Redesigning a minibinder for a UPF0235 protein

The target is the UPF0235 protein ENS97_04660 from Limisphaerales: MRPTGQASKSQPPLPPFIHSHPEGVLLNIKVQPRASRCGIDGVLGEELKIRVTAPPVDSAANQAVVELLSDYLDCPKNALAILRGQTAKHKVILVRGHSVSEVWNHLKAVL

The starting design is a 90-residue minibinder: EIEVERTPNALRVTIRRREGGESYYIRFILLFGHPKPIVTVRIENGDYRVSFAAPLEKVREVLKNLPPRVRRVAEKYFEKFLEIVRKELQ

The binder lays its beta sheet against the target's helices. Target Asp71 and Asp74 offer negative charge, while target Tyr72, His106 and Val110 offer surfaces for packing. All structures and binding changes here are computed by a model, not measured. Each round applies swaps to the baseline, the best design so far.

Round 1 swaps Ile38 to Val, Thr40 to Met and Ala53 to Gly. Ile38 touches target Val110, Thr40 meets target Tyr72 and His106, and Ala53 touches that histidine while bonding to the backbone of target Asn105. Together the swaps are predicted to improve binding, and they become the baseline. Val38 and Met40 keep the same partners. Gly53 keeps its bond, but both it and binder Phe52 release target His106. Methionine may fit the aromatic rings better, though no swap is tested alone.

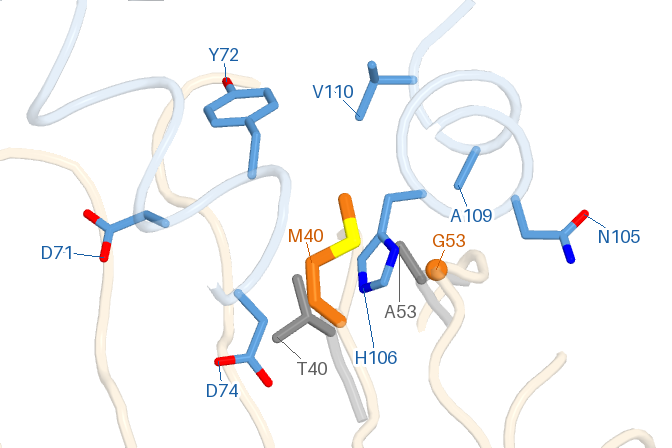
Thr40 to Met and Ala53 to Gly, with old side chains gray, new ones orange and target residues, including Tyr72, Asn105 and His106, blue. In every panel, a dashed line is a polar contact in that particular model; some don't hold up in repeat predictions, and the text doesn't count them.

Round 2 swaps Ile29, which touches target Asp74, to Arg, and Met40, against target Tyr72 and His106, to Arg. The modelled binder now binds far less readily. Arg29 forms salt bridges with both target aspartates and Arg40 hydrogen-bonds to target His106, but binder Arg27, Arg42 and Gly53 each lose a bond. The added positive charges may compete with those already there.

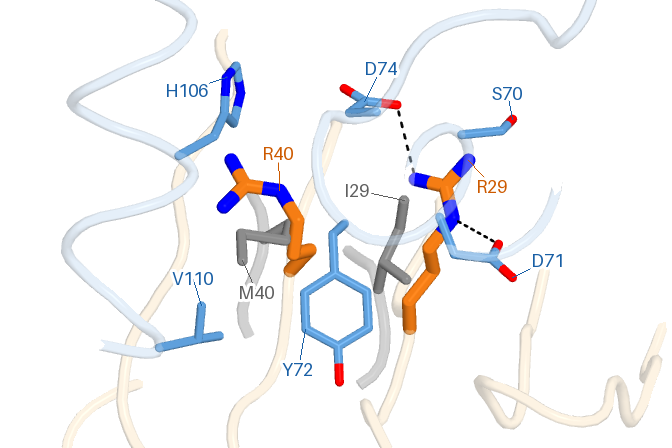
Met40 to Arg and Ile29 to Arg near target Asp71, Tyr72, Asp74 and His106.

Round 3 swaps Arg12 to Tyr and Arg27 to Asn. The arginines pair with target Asp71 and Asp74, respectively. After these swaps, the binder is expected to bind far more loosely. No reliable pose emerges, plausibly because neutral side chains cannot replace the salt bridges.

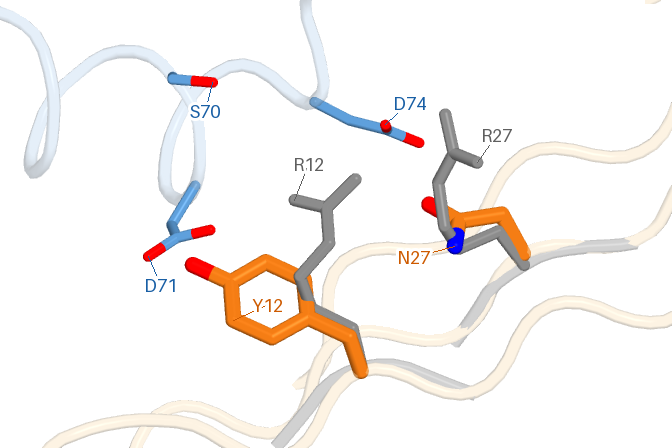
Arg12 to Tyr and Arg27 to Asn, overlaid on the earlier pose beside target Asp71 and Asp74.

In round 4, consider Thr7 to Arg, Met40 to Val and Gly53 to Ala. Thr7 hydrogen-bonds to target Asp71, Met40 meets target Tyr72 and His106, and Gly53 bonds to target Asn105. Predicted binding hardly moves, so the baseline stands. Arg7 takes over binder Arg12's salt bridge, and Ala53 gains the contact with target His106 that Val40 loses. These exchanges may cancel.

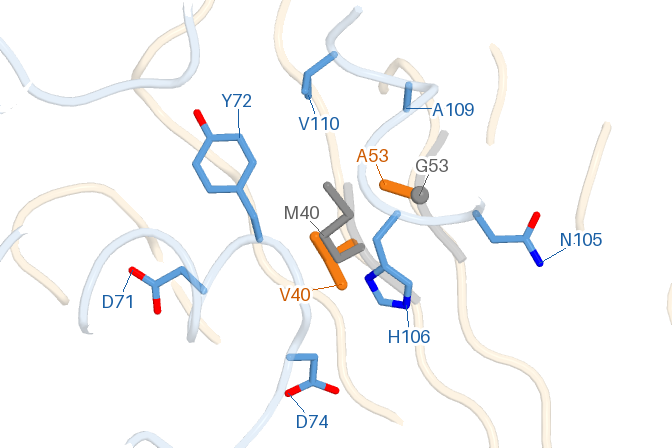
Met40 to Val and Gly53 to Ala near target Tyr72, Asn105 and His106.

Round 5 swaps Pro8, which grazes target Glu67, to Thr, and Arg49, paired with target Glu102, to Ser. The modelled binder binds about as before, and neither swap is kept. Thr8 only brushes the target and Ser49 has no lasting contact, suggesting that this salt bridge is dispensable.

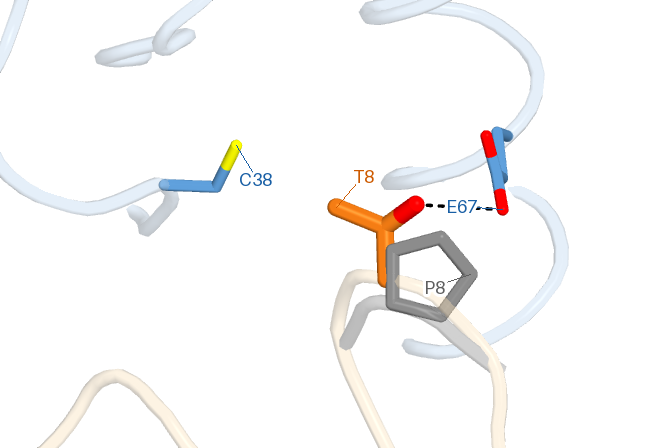
Pro8 to Thr near target Cys38 and Glu67.

Round 6 swaps Asn9 to Asp, Arg12 to Ile and Leu31 to Tyr. Asn9 touches target Leu68, Arg12 pairs with target Asp71, and Leu31 rests on target Asp71 and Tyr72. Afterward, predicted binding is much looser, with no dependable pose. A more negative binder may repel the acidic helix, and tyrosine may crowd it.

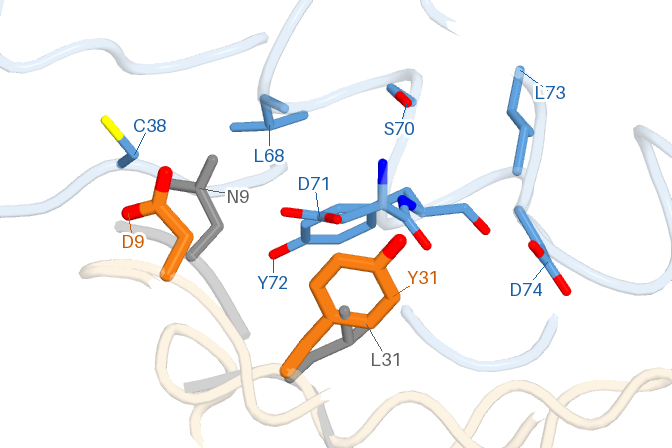
Leu31 to Tyr and Asn9 to Asp, overlaid on the earlier pose beside target Leu68, Asp71 and Tyr72.

In round 7, consider Arg27 to His, Leu31 to Tyr and Arg42 to Val. Both arginines pair with target Asp74, while Leu31 lies against target Asp71 and Tyr72. Predicted binding worsens greatly. The binder cannot be placed with confidence, perhaps because that aspartate pair loses two nearby positive charges.

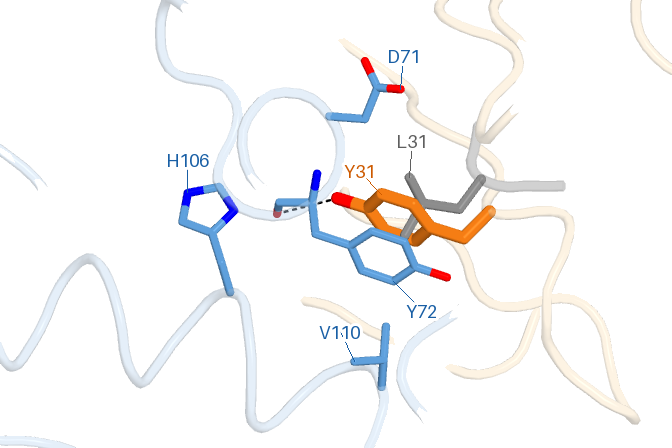
Leu31 to Tyr near target Asp71 and Tyr72.

Round 8 swaps Asn9, against target Leu68, to Leu, and Arg27, paired with target Asp74, to Tyr. The binder is now predicted to bind far less readily, and its pose is uncertain. Every replacement of Arg27 has ended this way, which implicates its charge, although other swaps always accompany it.

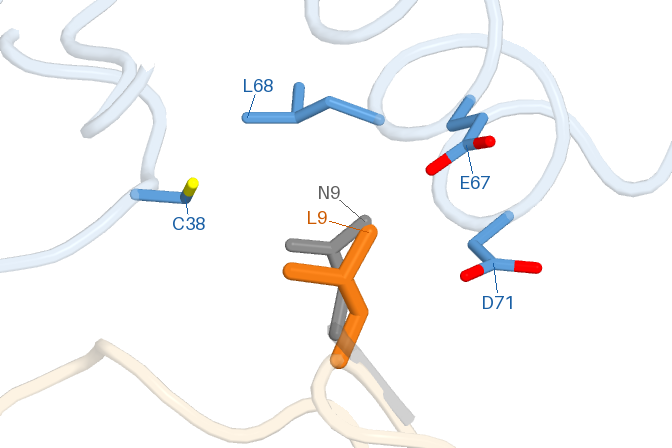
Asn9 to Leu near target Cys38, Leu68 and Asp71.

Round 9 swaps Thr7 to Arg and His34 to Gln. Thr7 bonds to target Asp71, while His34, in a loop, bonds to target Tyr72 and touches target Val110. After these swaps, the binder is expected to bind tighter, and it becomes the baseline. Arg7 bridges target Glu67 and Asp71 as binder Arg12 loses its salt bridge. Gln34 keeps histidine's contacts and adds a hydrogen bond to the backbone of target Ile40, while the backbone of binder Gly33 bonds to target Arg51. Since Arg7 also appears in the neutral round 4, glutamine's flexible reach may contribute, but the credit cannot be divided.

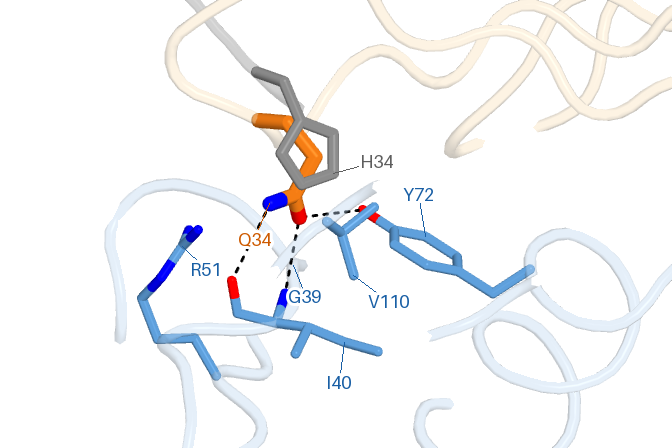
His34 to Gln near target Ile40, Arg51, Tyr72 and Val110.

In round 10, consider Leu31 to Asp and Phe52 to Met. Leu31 rests on target Asp71 and Tyr72, whereas Phe52 only skims target Asn105 and His106. Predicted binding worsens sharply, and no trustworthy pose remains. A carboxylate beside target Asp71 would probably be repelled.

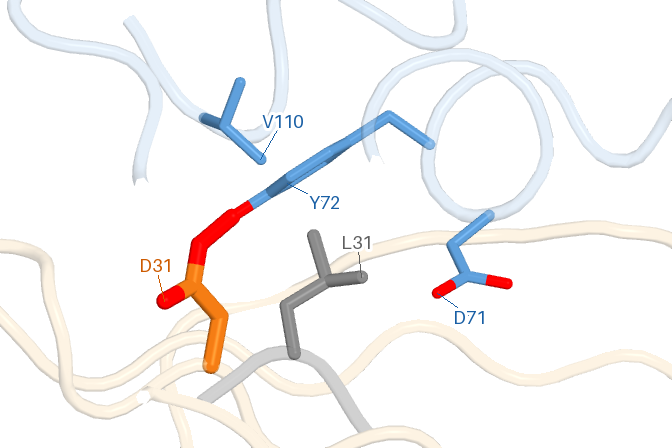
Leu31 to Asp near target Asp71 and Tyr72.

Round 11 swaps Val38, against target Val110, to Trp, and Met40, against target Tyr72 and His106, to Thr. The modelled binder now binds much less readily. Trp38 also reaches target Ala109, but binder Gln34 loses target Val110. Thr40 bonds to the target backbone yet leaves target His106. The bulky indole may disturb neighboring packing.

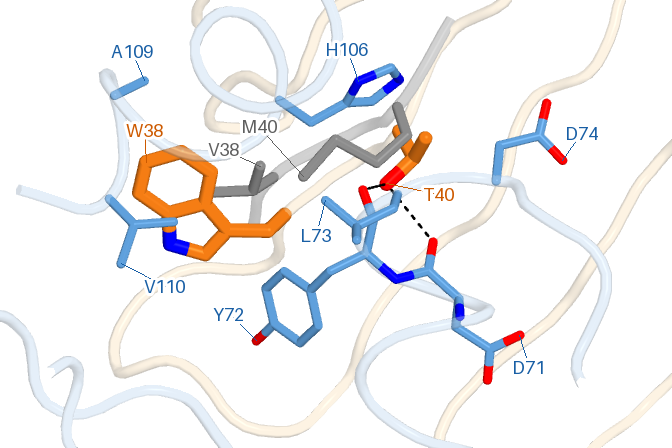
Met40 to Thr and Val38 to Trp near target Tyr72, His106, Ala109 and Val110.

Round 12 swaps Gln34 to Asn, Met40 to Thr and Gly53 to Ala. Gln34 bonds to target Ile40 and Tyr72, Met40 meets target Tyr72 and His106, and Gly53 bonds to target Asn105. Afterward, the binder is expected to bind far more loosely. Thr40 keeps both partners, but the bonds to target Ile40 and Asn105 disappear. Asparagine, one methylene shorter than glutamine, probably cannot span the gap.

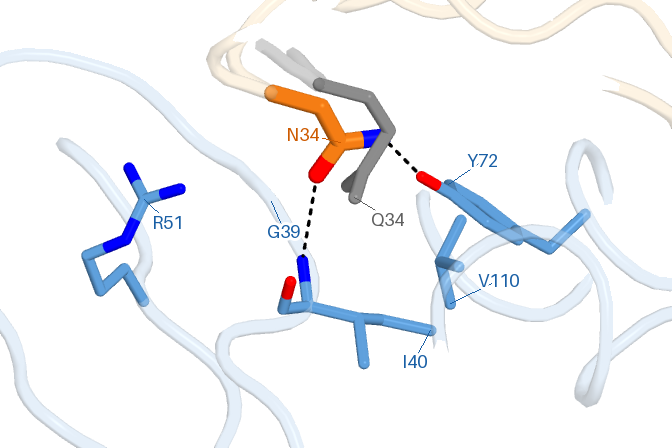
Gln34 to Asn near target Ile40, Tyr72 and Val110.

In round 13, consider Arg7 to Gln, Phe32 to Ser and Gly53 to Met. Arg7 bridges target Glu67 and Asp71, Phe32 grazes target Arg37, and Gly53 bonds to target Asn105. Predicted binding falls steeply, leaving no reliable pose. Lost charge and added bulk where the backbones meet are both plausible causes.

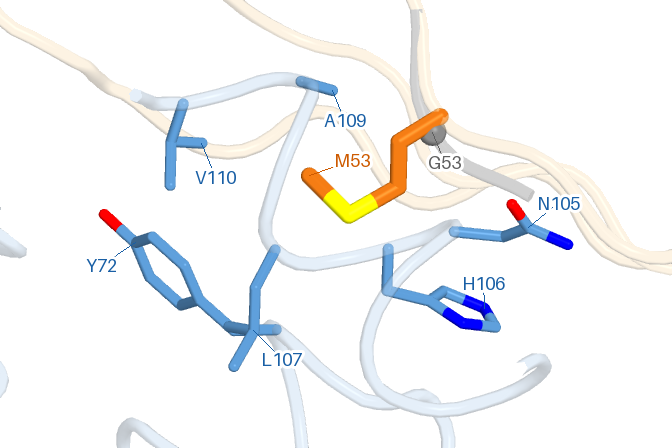
Gly53 to Met, overlaid on the earlier pose beside target Asn105, His106 and Ala109.

Round 14 swaps Arg7 to Lys, Gly33 to Met and Arg42 to Ser. Arg7 pairs with target Glu67 and Asp71, Gly33 bonds to target Arg51, and Arg42 holds both backbone and side chain of target Asp74. The modelled binder now binds far less readily. Lys7 preserves both salt bridges, but Met33 and Ser42 only brush the target, and the bonds to target Ile40 and Asn105 vanish. A distorted loop and the loss of Arg42 are the likelier causes.

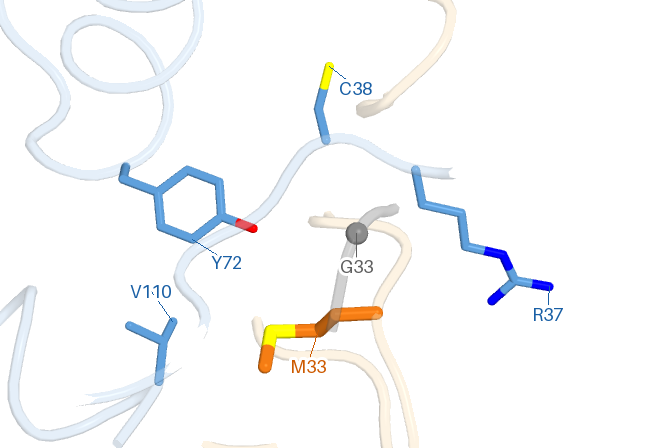
Gly33 to Met near target Arg37, Cys38 and Tyr72.

Round 15 swaps Gln34, bonded to target Ile40 and Tyr72, to Trp, and Phe52, which skims target Asn105 and His106, to Ile. After these swaps, predicted binding is much looser. Trp34 turns to target Arg37, Cys38, Asp41 and Arg51, and Ile52 makes no steady contact. Both Trp34 and binder Met40 are now off target Tyr72, a loss the new contacts apparently cannot offset.

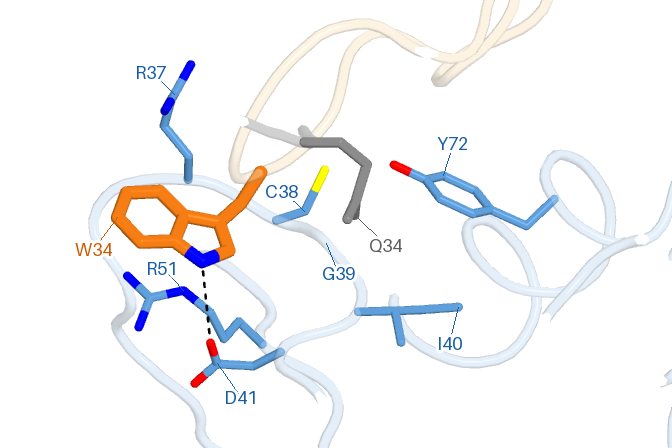
Gln34 to Trp near target Arg37, Asp41, Arg51 and Tyr72.

In round 16, consider Arg42 to Leu and Arg49 to Tyr. Arg42 holds target Asp74, while Arg49 has no steady partner in this baseline. Predicted binding worsens greatly. Both new residues merely graze the target, and binder Met40 slips off target Tyr72. Because round 5 tolerates losing Arg49, the loss of Arg42 is the stronger suspect.

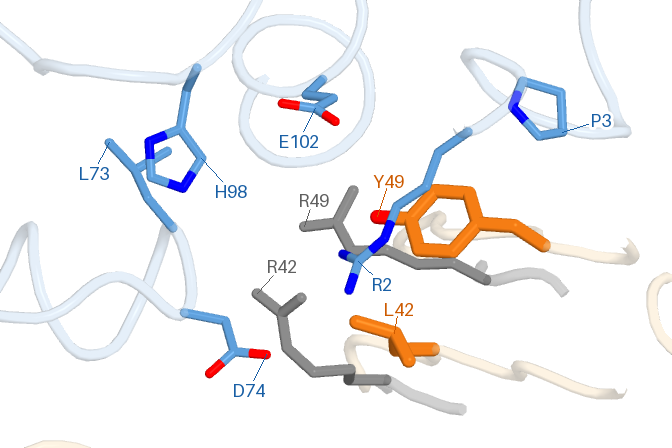
Arg42 to Leu and Arg49 to Tyr near target Asp74 and Glu102.

Round 17 swaps Pro8 to Leu, Ile29 to Val and Leu31 to Asn. Pro8 grazes target Glu67, Ile29 touches target Asp74, and Leu31 meets target Asp71 and Tyr72. The modelled binder now binds far less readily. Leu8 has no lasting contact, Val29 only brushes target Asp71, and Asn31 retains just target Tyr72. Smaller or more polar side chains on this strand probably cover the helix less well.

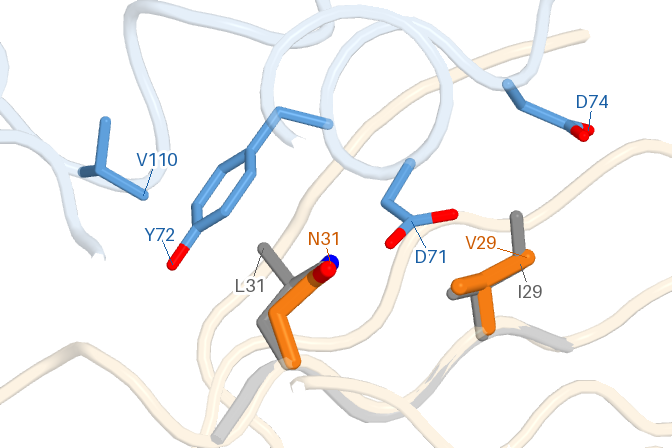
Leu31 to Asn and Ile29 to Val near target Asp71, Tyr72 and Asp74.

The best design is the baseline from round 9, predicted to bind far better than the start through a confidently modelled interface. It carries Thr7 to Arg, His34 to Gln, Ile38 to Val, Thr40 to Met and Ala53 to Gly.

Its sequence is: EIEVERRPNALRVTIRRREGGESYYIRFILLFGQPKPVVMVRIENGDYRVSFGAPLEKVREVLKNLPPRVRRVAEKYFEKFLEIVRKELQ

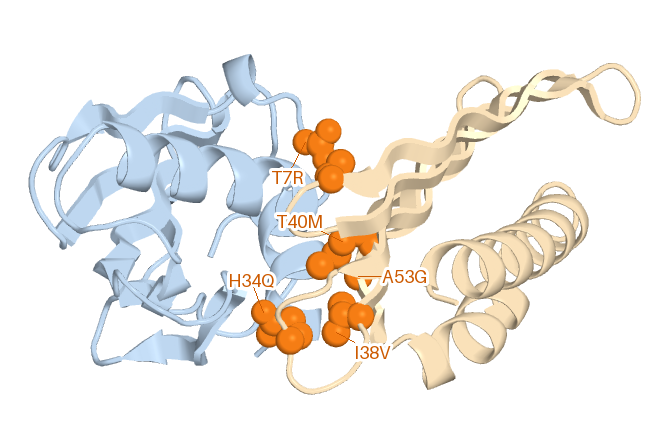
The final complex, with the target pale blue, the binder pale orange and side chains that differ from the start as orange spheres.

Although the swaps always come in groups, the predictions favor a recognizable arrangement. Binder Arg7 meets target Glu67 and Asp71, and binder Arg27 and Arg42 meet target Asp74. Moderately sized nonpolar side chains at binder positions 29, 31, 38 and 40 cover the surface around target Tyr72, His106 and Val110. Binder Gln34 links target Tyr72 to the backbone of target Ile40, and small residues at binder positions 33 and 53 leave room for backbone hydrogen bonds. The predictions disfavor removing Arg27 or Arg42, putting charge or large rings in the nonpolar patch, shortening or enlarging Gln34, and adding a long side chain in place of either glycine.